# Design review: a minibinder against a cupin type-1 domain

Target, a cupin type-1 domain-containing protein from Actinomycetes: MPKVSRDSAAQVSTDGPVVDRHEDIDGYTVDFVTFTEDVDGTGLFRGLPGDACSCPHWGYVLKGRLSYRFPDDGGREEVFEEGDAFYLPRGHVPFAAAGSEVVQFSPTAELRVAEEAMRANMPGR

Starting binder, 72 residues: GKSLKEIAKSAIKVAKTMPEKIGELFFKTFMGHAYKKQGLKKEAEEVKEEIKKEKDVPKQFIEILIEIIEYN

Folding the sequences together gives this model.
């Protein structure tokens, strides 16, 4: 019987202001993310280039509003609302309103790197 | 909200930047959600049936796509 090996998606913390469900396929991870509180992503990716998320996302806003700032691109901001599909290149810092819900597809390996940075930068409770 | 045409336009634009199979699933899933949200039950069910027929896609992945379509 052939052994099936796959990368496990690194789990985004469920003890913080998000609830995340995810599954992997062919090197991509789909995340269904609910923000239970307002999220300010400042400092969350300290240690990565630009102290920003290094993982691209292909996403769709199911509910609410998210914005993403690009510190190394003049502080450019992208805002997405319910019904918006978006591509989000690396270099972003997330900001979400409480109650927002988003689906994002991400390359699994790059997502794990970003999630390791988030875990390292989240204080304990 | 956004019309179906506006949603399709943005979703296709994004899907085309993805690997073909994943982009197809992306597009179908978000169009299915849009149909459901706008009360177009027949269209949403047709999309779900298309997604359920995907071969070589893990069952748990299909299930999360169906949950996204049904999200209220």
């Amino acid at each position: 019987m052939p052994k099936v090996s796959r990368d496990s998606a690194a789990q985004v913390s469920t003890d913080g202001p998000v609830v995340d469900r995810h599954e992997d396929i062919d090197g991509y991870t789909v995340d269904f993310v609910t923000f239970t509180e307002d999220v300010d992503g400042t400092g969350l990716f300290r240690g990565l280039p630009g102290d920003a998320c290094s993982c691209p996302h292909w996403g769709y806003v199911l509910k609410g509003r998210l914005s993403y700032r690009f510190p190394d691109d003049g502080g450019r901001e992208e805002v997405f609302e319910e019904g918006d599909a978006f591509y989000l290149p690396r270099g972003h810092v997330p900001f979400a309103a409480a109650g927002s819900e988003v689906v994002q597809f991400s390359p699994t390996a790059e997502l794990r790197v970003a999630e390791e940075a988030m875990r390292a930068n989240m204080p304990g409770r | 909200g956004k019309s179906l045409k506006e949603i399709a336009k943005s979703a296709i634009k994004v899907a085309k930047t993805m690997p073909e199979k994943i982009g197809e699933l992306f597009f179908k899933t978000f169009m299915g959600h849009a149909y459901k949200k706008q009360g177009l039950k027949k269209e949403a069910e047709e999309v779900k049936e298309e997604i359920k027929k995907e071969k070589d896609v893990p069952k748990q992945f299909i299930e999360i796509l169906i949950e996204i379509i049904e999200y209220n």

The site lies mostly on the target's β-strands. Its hydrophobic residues include Ile25, Val30, Phe32, Trp58, Tyr60, Val103 and Phe105, and its charged ones include Arg21, Glu23 and an acidic stretch from Glu81 to Asp84. The binder covers it with helices 1, 2 and 4 and adjoining loops.

All structures and effects described here are computed predictions, with no binding measurements behind them. Each variant is compared with the parent sequence, meaning the best design up to that point.

## Helices 4 and 1 against the strands

Leu65Arg is predicted to impair binding. Leu65, in binder helix 4, only grazes target Phe105, and arginine finds no stable partner. The binder shifts, losing the packing of its Lys2 on target Gly83 and Asp84 and of its Pro58 on target Ile25. A charge may be hard to accommodate beside this hydrophobic surface.

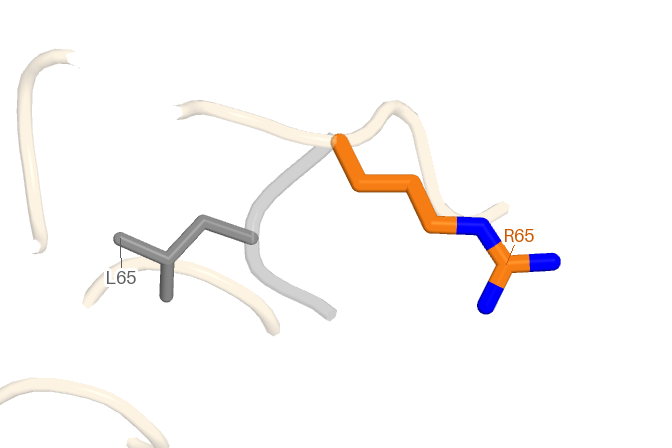
Leu65Arg with the old binder laid onto the new pose, old side chain gray and new one orange; target residues, blue in close-ups, are too distant to draw here. Throughout, dashed lines are the polar contacts of just the one model drawn; the text counts only contacts that most of the models share.

Ser10Leu, in helix 1, leaves predicted binding about the same. Serine brushes target Gly83 and Ala85, whereas leucine rests against Asp84 and Ala85. The closer packing brings no evident benefit, so serine stays.

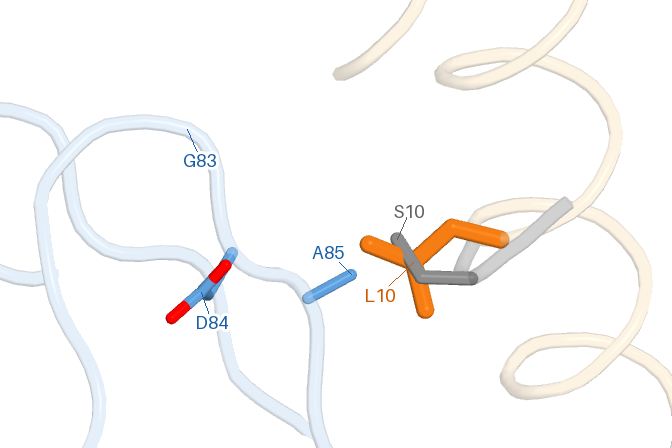
Ser10Leu with target Gly83, Asp84 and Ala85.

Val14Trp, on the same helix, is predicted to impair binding. Valine fits against target Trp58, Ala85 and Phe86, and the much larger indole probably lacks room there. The variant cannot be placed reliably on the target, so its contacts are unknown.

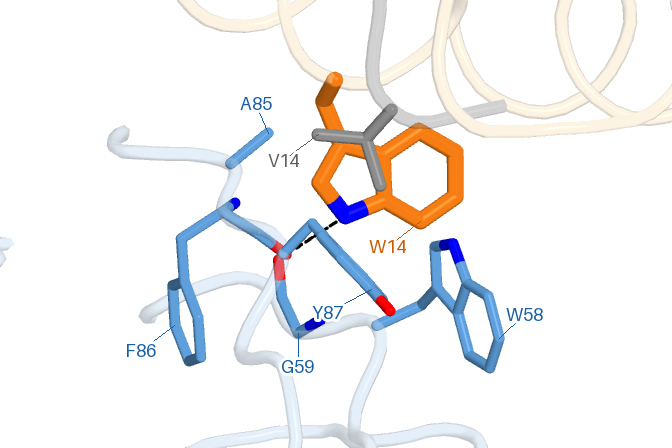
Val14Trp with target Trp58, Ala85, Phe86 and their neighbours.

## Around target Tyr28 and Trp58

Pro19Phe impairs predicted binding. Proline, in the loop between binder helices 1 and 2, lies against target Tyr28, while phenylalanine makes no lasting contact. Binder Val14 also loses target Trp58, and binder Met18 loses target Phe105, suggesting that proline helps position its neighbours.

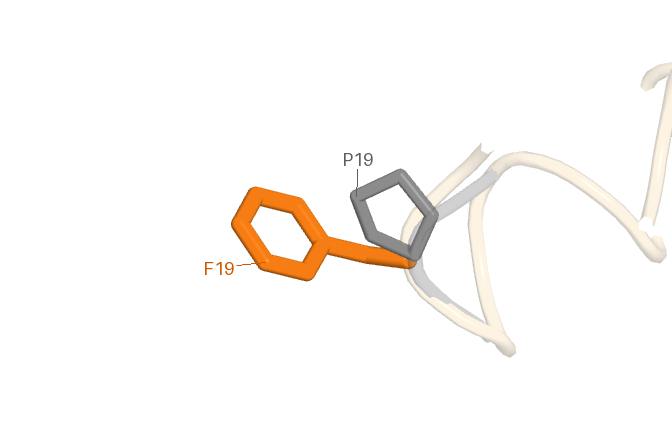
Pro19Phe, with the old binder laid onto the new pose and no target residue near enough to draw.

Thr17Tyr, at the end of helix 1, is expected to impair binding. Threonine hydrogen-bonds to target Trp58. Tyrosine instead packs against target Trp58 and Tyr87, which apparently does not make up for the lost bond.

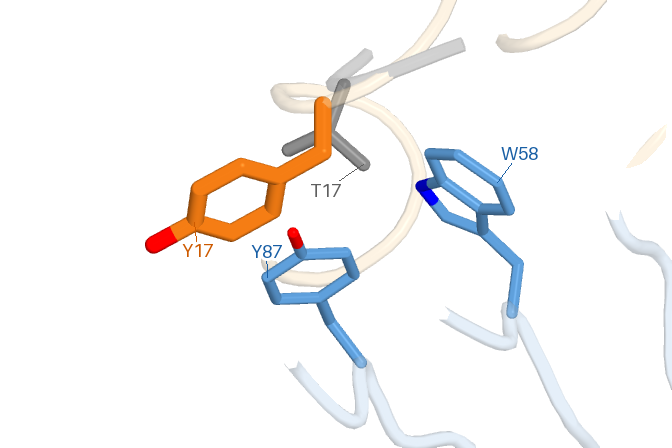
Thr17Tyr with target Trp58 and Tyr87.

Pro19Leu is predicted to impair binding severely. It removes the ring that meets target Tyr28, and no dependable binding arrangement emerges. With two hydrophobic replacements both faring worse, proline's restraint on the loop backbone may be what matters.

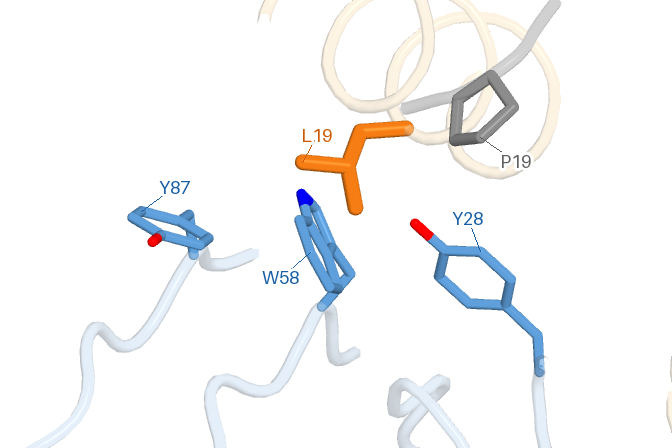
Pro19Leu laid onto the earlier design's pose, with target Tyr28, Trp58 and Tyr87.

Ile22Leu, in helix 2, is predicted to improve binding greatly. Isoleucine contacts target Phe105, yet leucine has no persistent target contact. Elsewhere, binder Lys2 gains a salt bridge to target Glu81 and binder Ile7 reaches target Gly83, while binder Val14, Met18 and Pro19 lose target Trp58, Phe105 and Tyr28, respectively. Leucine generally suits a helix better and may let the binder settle differently, but the contacts alone do not explain so large a gain. This variant becomes the parent sequence.

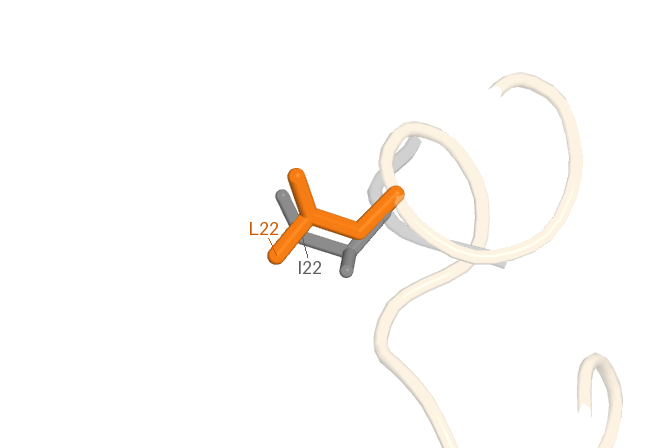
Ile22Leu, with the old binder laid onto the new pose and no target residue near enough to draw.

On this new parent, Thr17Gln is predicted to impair binding. Glutamine keeps threonine's contact with target Tyr87 but loses the hydrogen bond to target Trp58. Both replacements at this position drop that bond, which suggests that threonine's short reach places its hydroxyl well.

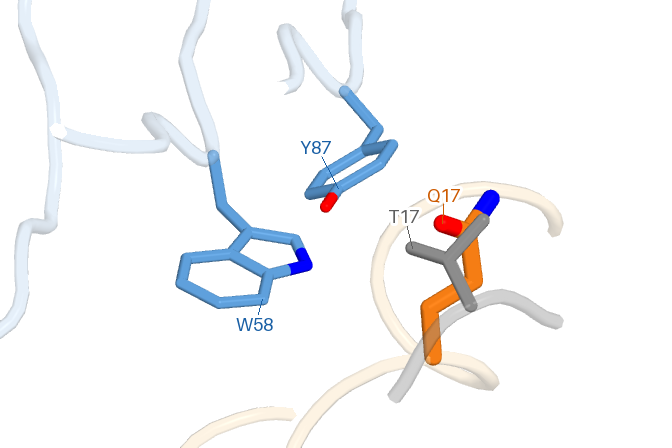
Thr17Gln with target Trp58 and Tyr87.

## The acidic stretch and the hydrophobic face

Lys2Arg, near the binder's N-terminus, makes little difference to predicted binding. Arginine preserves the salt bridges to target Glu81 and Asp84, though not lysine's packing along Glu81 to Asp84. Charge therefore seems more important than packing here. Lysine is retained.

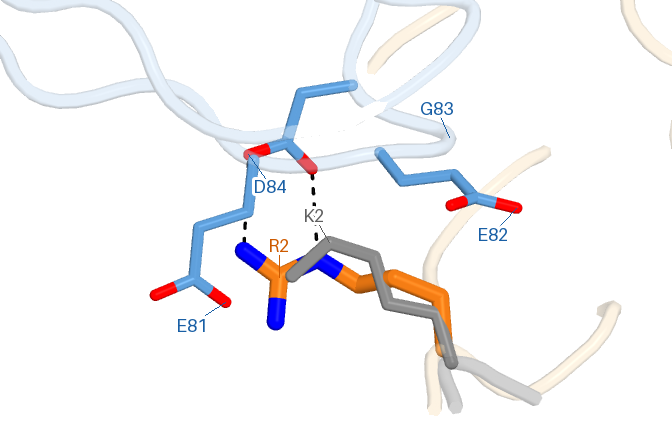
Lys2Arg with target Glu81, Glu82, Gly83 and Asp84.

Ile64Thr, in helix 4, is predicted to impair binding. Isoleucine nestles among target Val4, Ile25, Val30, Phe32 and Phe105, whereas threonine merely skims target Glu23. A smaller, polar side chain probably leaves this hydrophobic patch poorly covered.

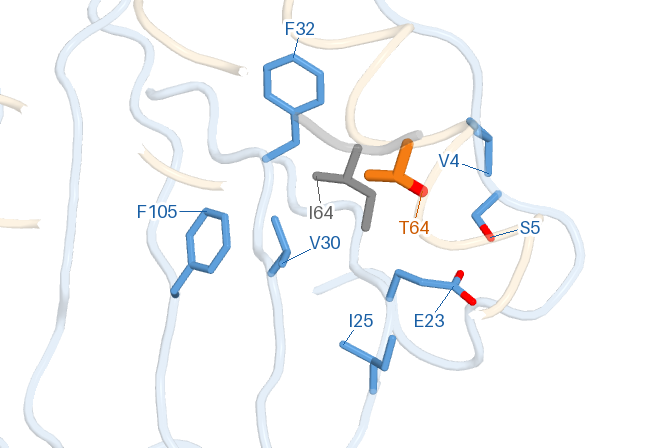
Ile64Thr with target residues including Val4, Glu23, Ile25, Val30, Phe32 and Phe105.

With Phe30Met, in helix 2, modelled binding is impaired. Phenylalanine lies against target Tyr60 and Ala85; methionine keeps Tyr60 and exchanges Ala85 for Val103. Its flexible chain may be a poor substitute for a flat, rigid ring beside the target's tyrosine.

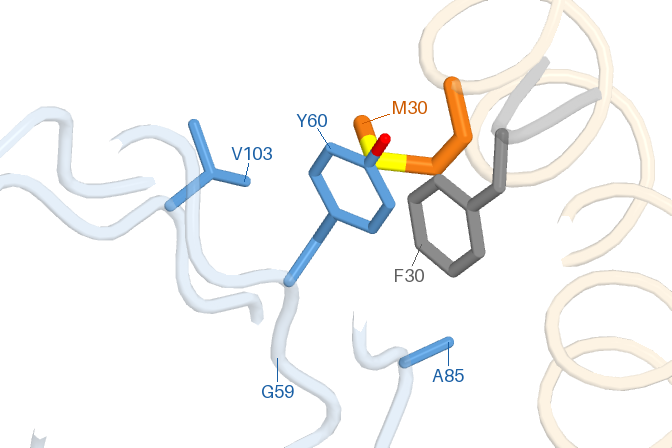
Phe30Met with target Gly59, Tyr60, Ala85 and Val103.

Lys2His is predicted to impair binding sharply. Histidine touches target Gly83 and hydrogen-bonds to Asp84, but lysine's salt bridges to Glu81 and Asp84 disappear. Histidine is shorter and mostly neutral, so this result, alongside the tolerated arginine, points to a need for a long, positive side chain.

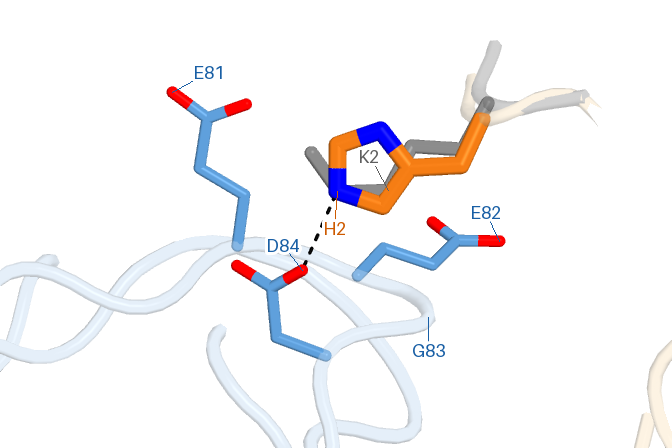
Lys2His with target Glu81, Glu82, Gly83 and Asp84.

Phe30Tyr leaves predicted binding essentially unchanged. Tyrosine meets target Tyr60 and Ala85 just as phenylalanine does. Set beside the methionine result, this suggests that the aromatic ring is the useful feature and the hydroxyl adds little. The parent sequence keeps phenylalanine.

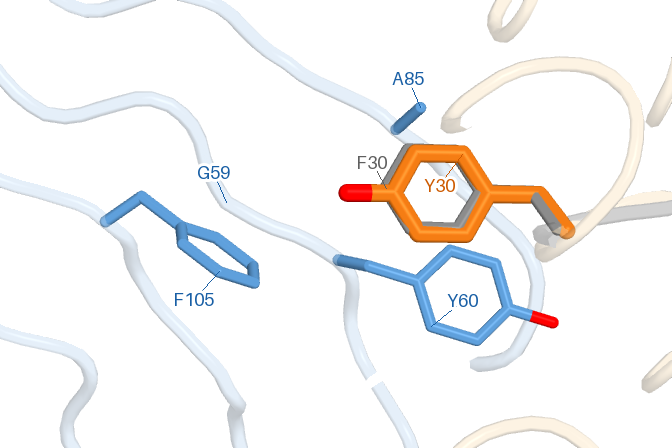
Phe30Tyr with target Gly59, Tyr60, Ala85 and Phe105.

Ala34Phe, a turn further along helix 2, is expected to impair binding. Alanine has no consistent target contact, and the added ring only just reaches target Tyr60. Meanwhile, binder Lys2 loses its salt bridge to target Glu81 and its contact with Gly83, so the bulk may disturb how the binder sits.

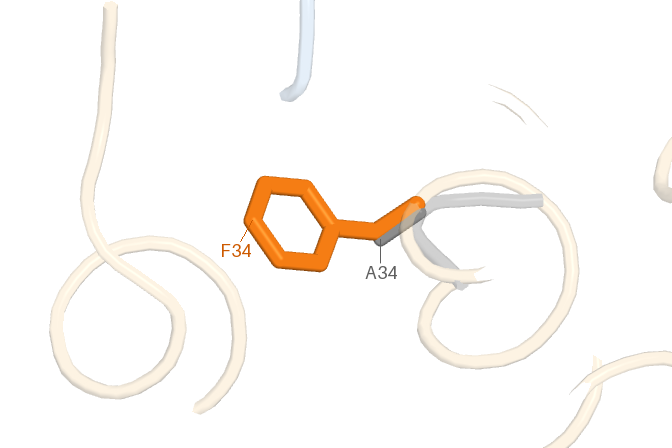
Ala34Phe, with no target residue near enough to draw.

## Helices 4 and 2 across the sheet

Gln60Tyr, in binder helix 4, is predicted to impair binding greatly. Glutamine hydrogen-bonds to target Glu23 and lies against both Glu23 and Ile25; tyrosine retains only Ile25. Also lost are binder Lys2's salt bridge to target Glu81 and binder His33's hydrogen bond to target Tyr60. These polar losses plausibly outweigh the packing gained elsewhere.

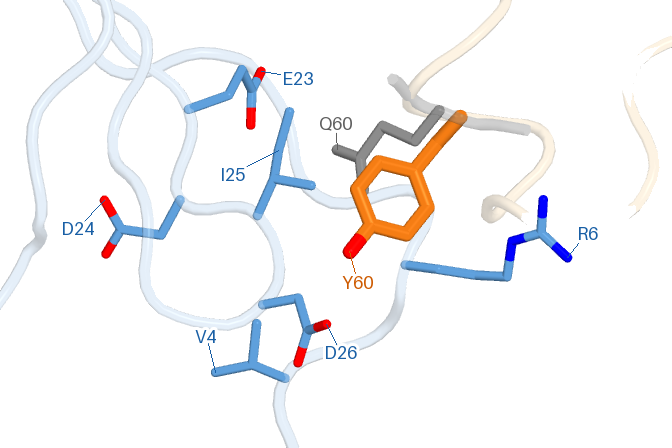
Gln60Tyr with target Val4, Arg6 and Glu23 through Asp26.

Ile64Phe is predicted to improve binding. The ring keeps isoleucine's contacts with target Val30 and Phe32 and trades Val4, Ile25 and Phe105 for Arg21, His22 and Glu23. Given the threonine result, a large nonpolar surface seems to suit this position. Helix 1 adjusts too, with binder Ile7, Ser10 and Val14 gaining target Tyr60, Ala85 and Trp58, respectively, so the benefit may not be entirely local. The substitution joins Ile22Leu in the parent sequence.

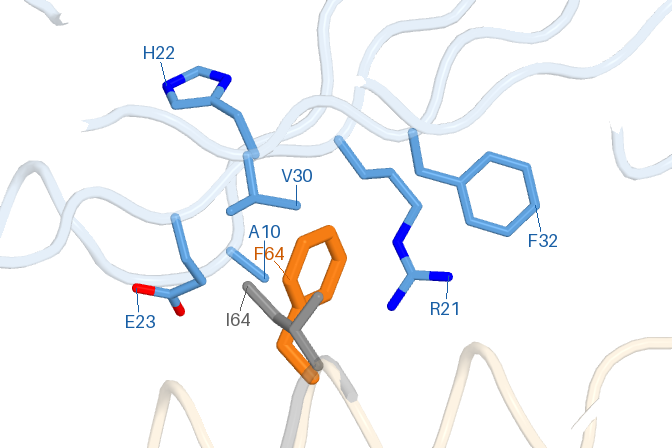
Ile64Phe, with the old binder laid onto the new pose and target Ala10, Arg21, His22, Glu23, Val30 and Phe32.

For Phe26Ile, in helix 2, the prediction is a large impairment of binding. Phenylalanine spans target Trp58, Gly59, Ala85 and Phe105, while isoleucine reaches only Phe105. The shorter, branched side chain probably cannot fill this central space, and phenylalanine stays.

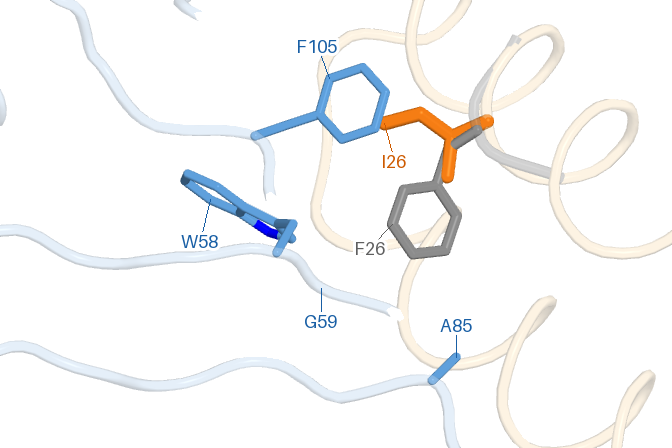
Phe26Ile with target Trp58, Gly59, Ala85 and Phe105.

## The whole interface

The best design is Ile22Leu/Ile64Phe. It is predicted to bind far better than the starting binder, and its interface is modelled with confidence.

Final sequence: GKSLKEIAKSAIKVAKTMPEKLGELFFKTFMGHAYKKQGLKKEAEEVKEEIKKEKDVPKQFIEFLIEIIEYN

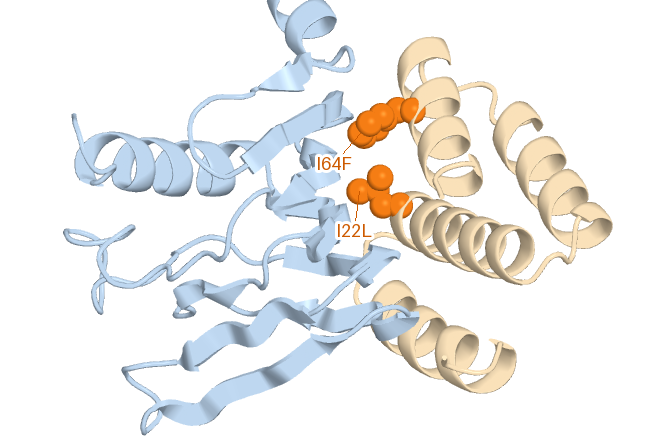
The final complex, with the target pale blue, the binder pale orange and the Ile22Leu/Ile64Phe side chains as orange spheres.

The predictions favor a binder that lays aromatic rings across the target's strands: Phe26 against target Trp58 and Phe105, phenylalanine or tyrosine at position 30 against target Tyr60, and Phe64 over target Val30 and Phe32. They also favor leucine over isoleucine at binder position 22, which touches target Tyr28 in the final design, though the reason remains uncertain.

Around these rings, the preferred binder has lysine or arginine at position 2 for the target's acidic stretch, a compact Val14, Thr17 to hydrogen-bond with target Trp58, and Pro19 in the loop. Glutamine is favored over tyrosine at binder position 60, although that comparison predates Ile64Phe and Gln60 is not among the final contacts.

The predictions argue against bulky rings at binder positions 14, 17 and 34, arginine at 65, a small polar residue at 64, and giving up the charge at 2, the proline at 19 or the aromatic rings at 26 and 30.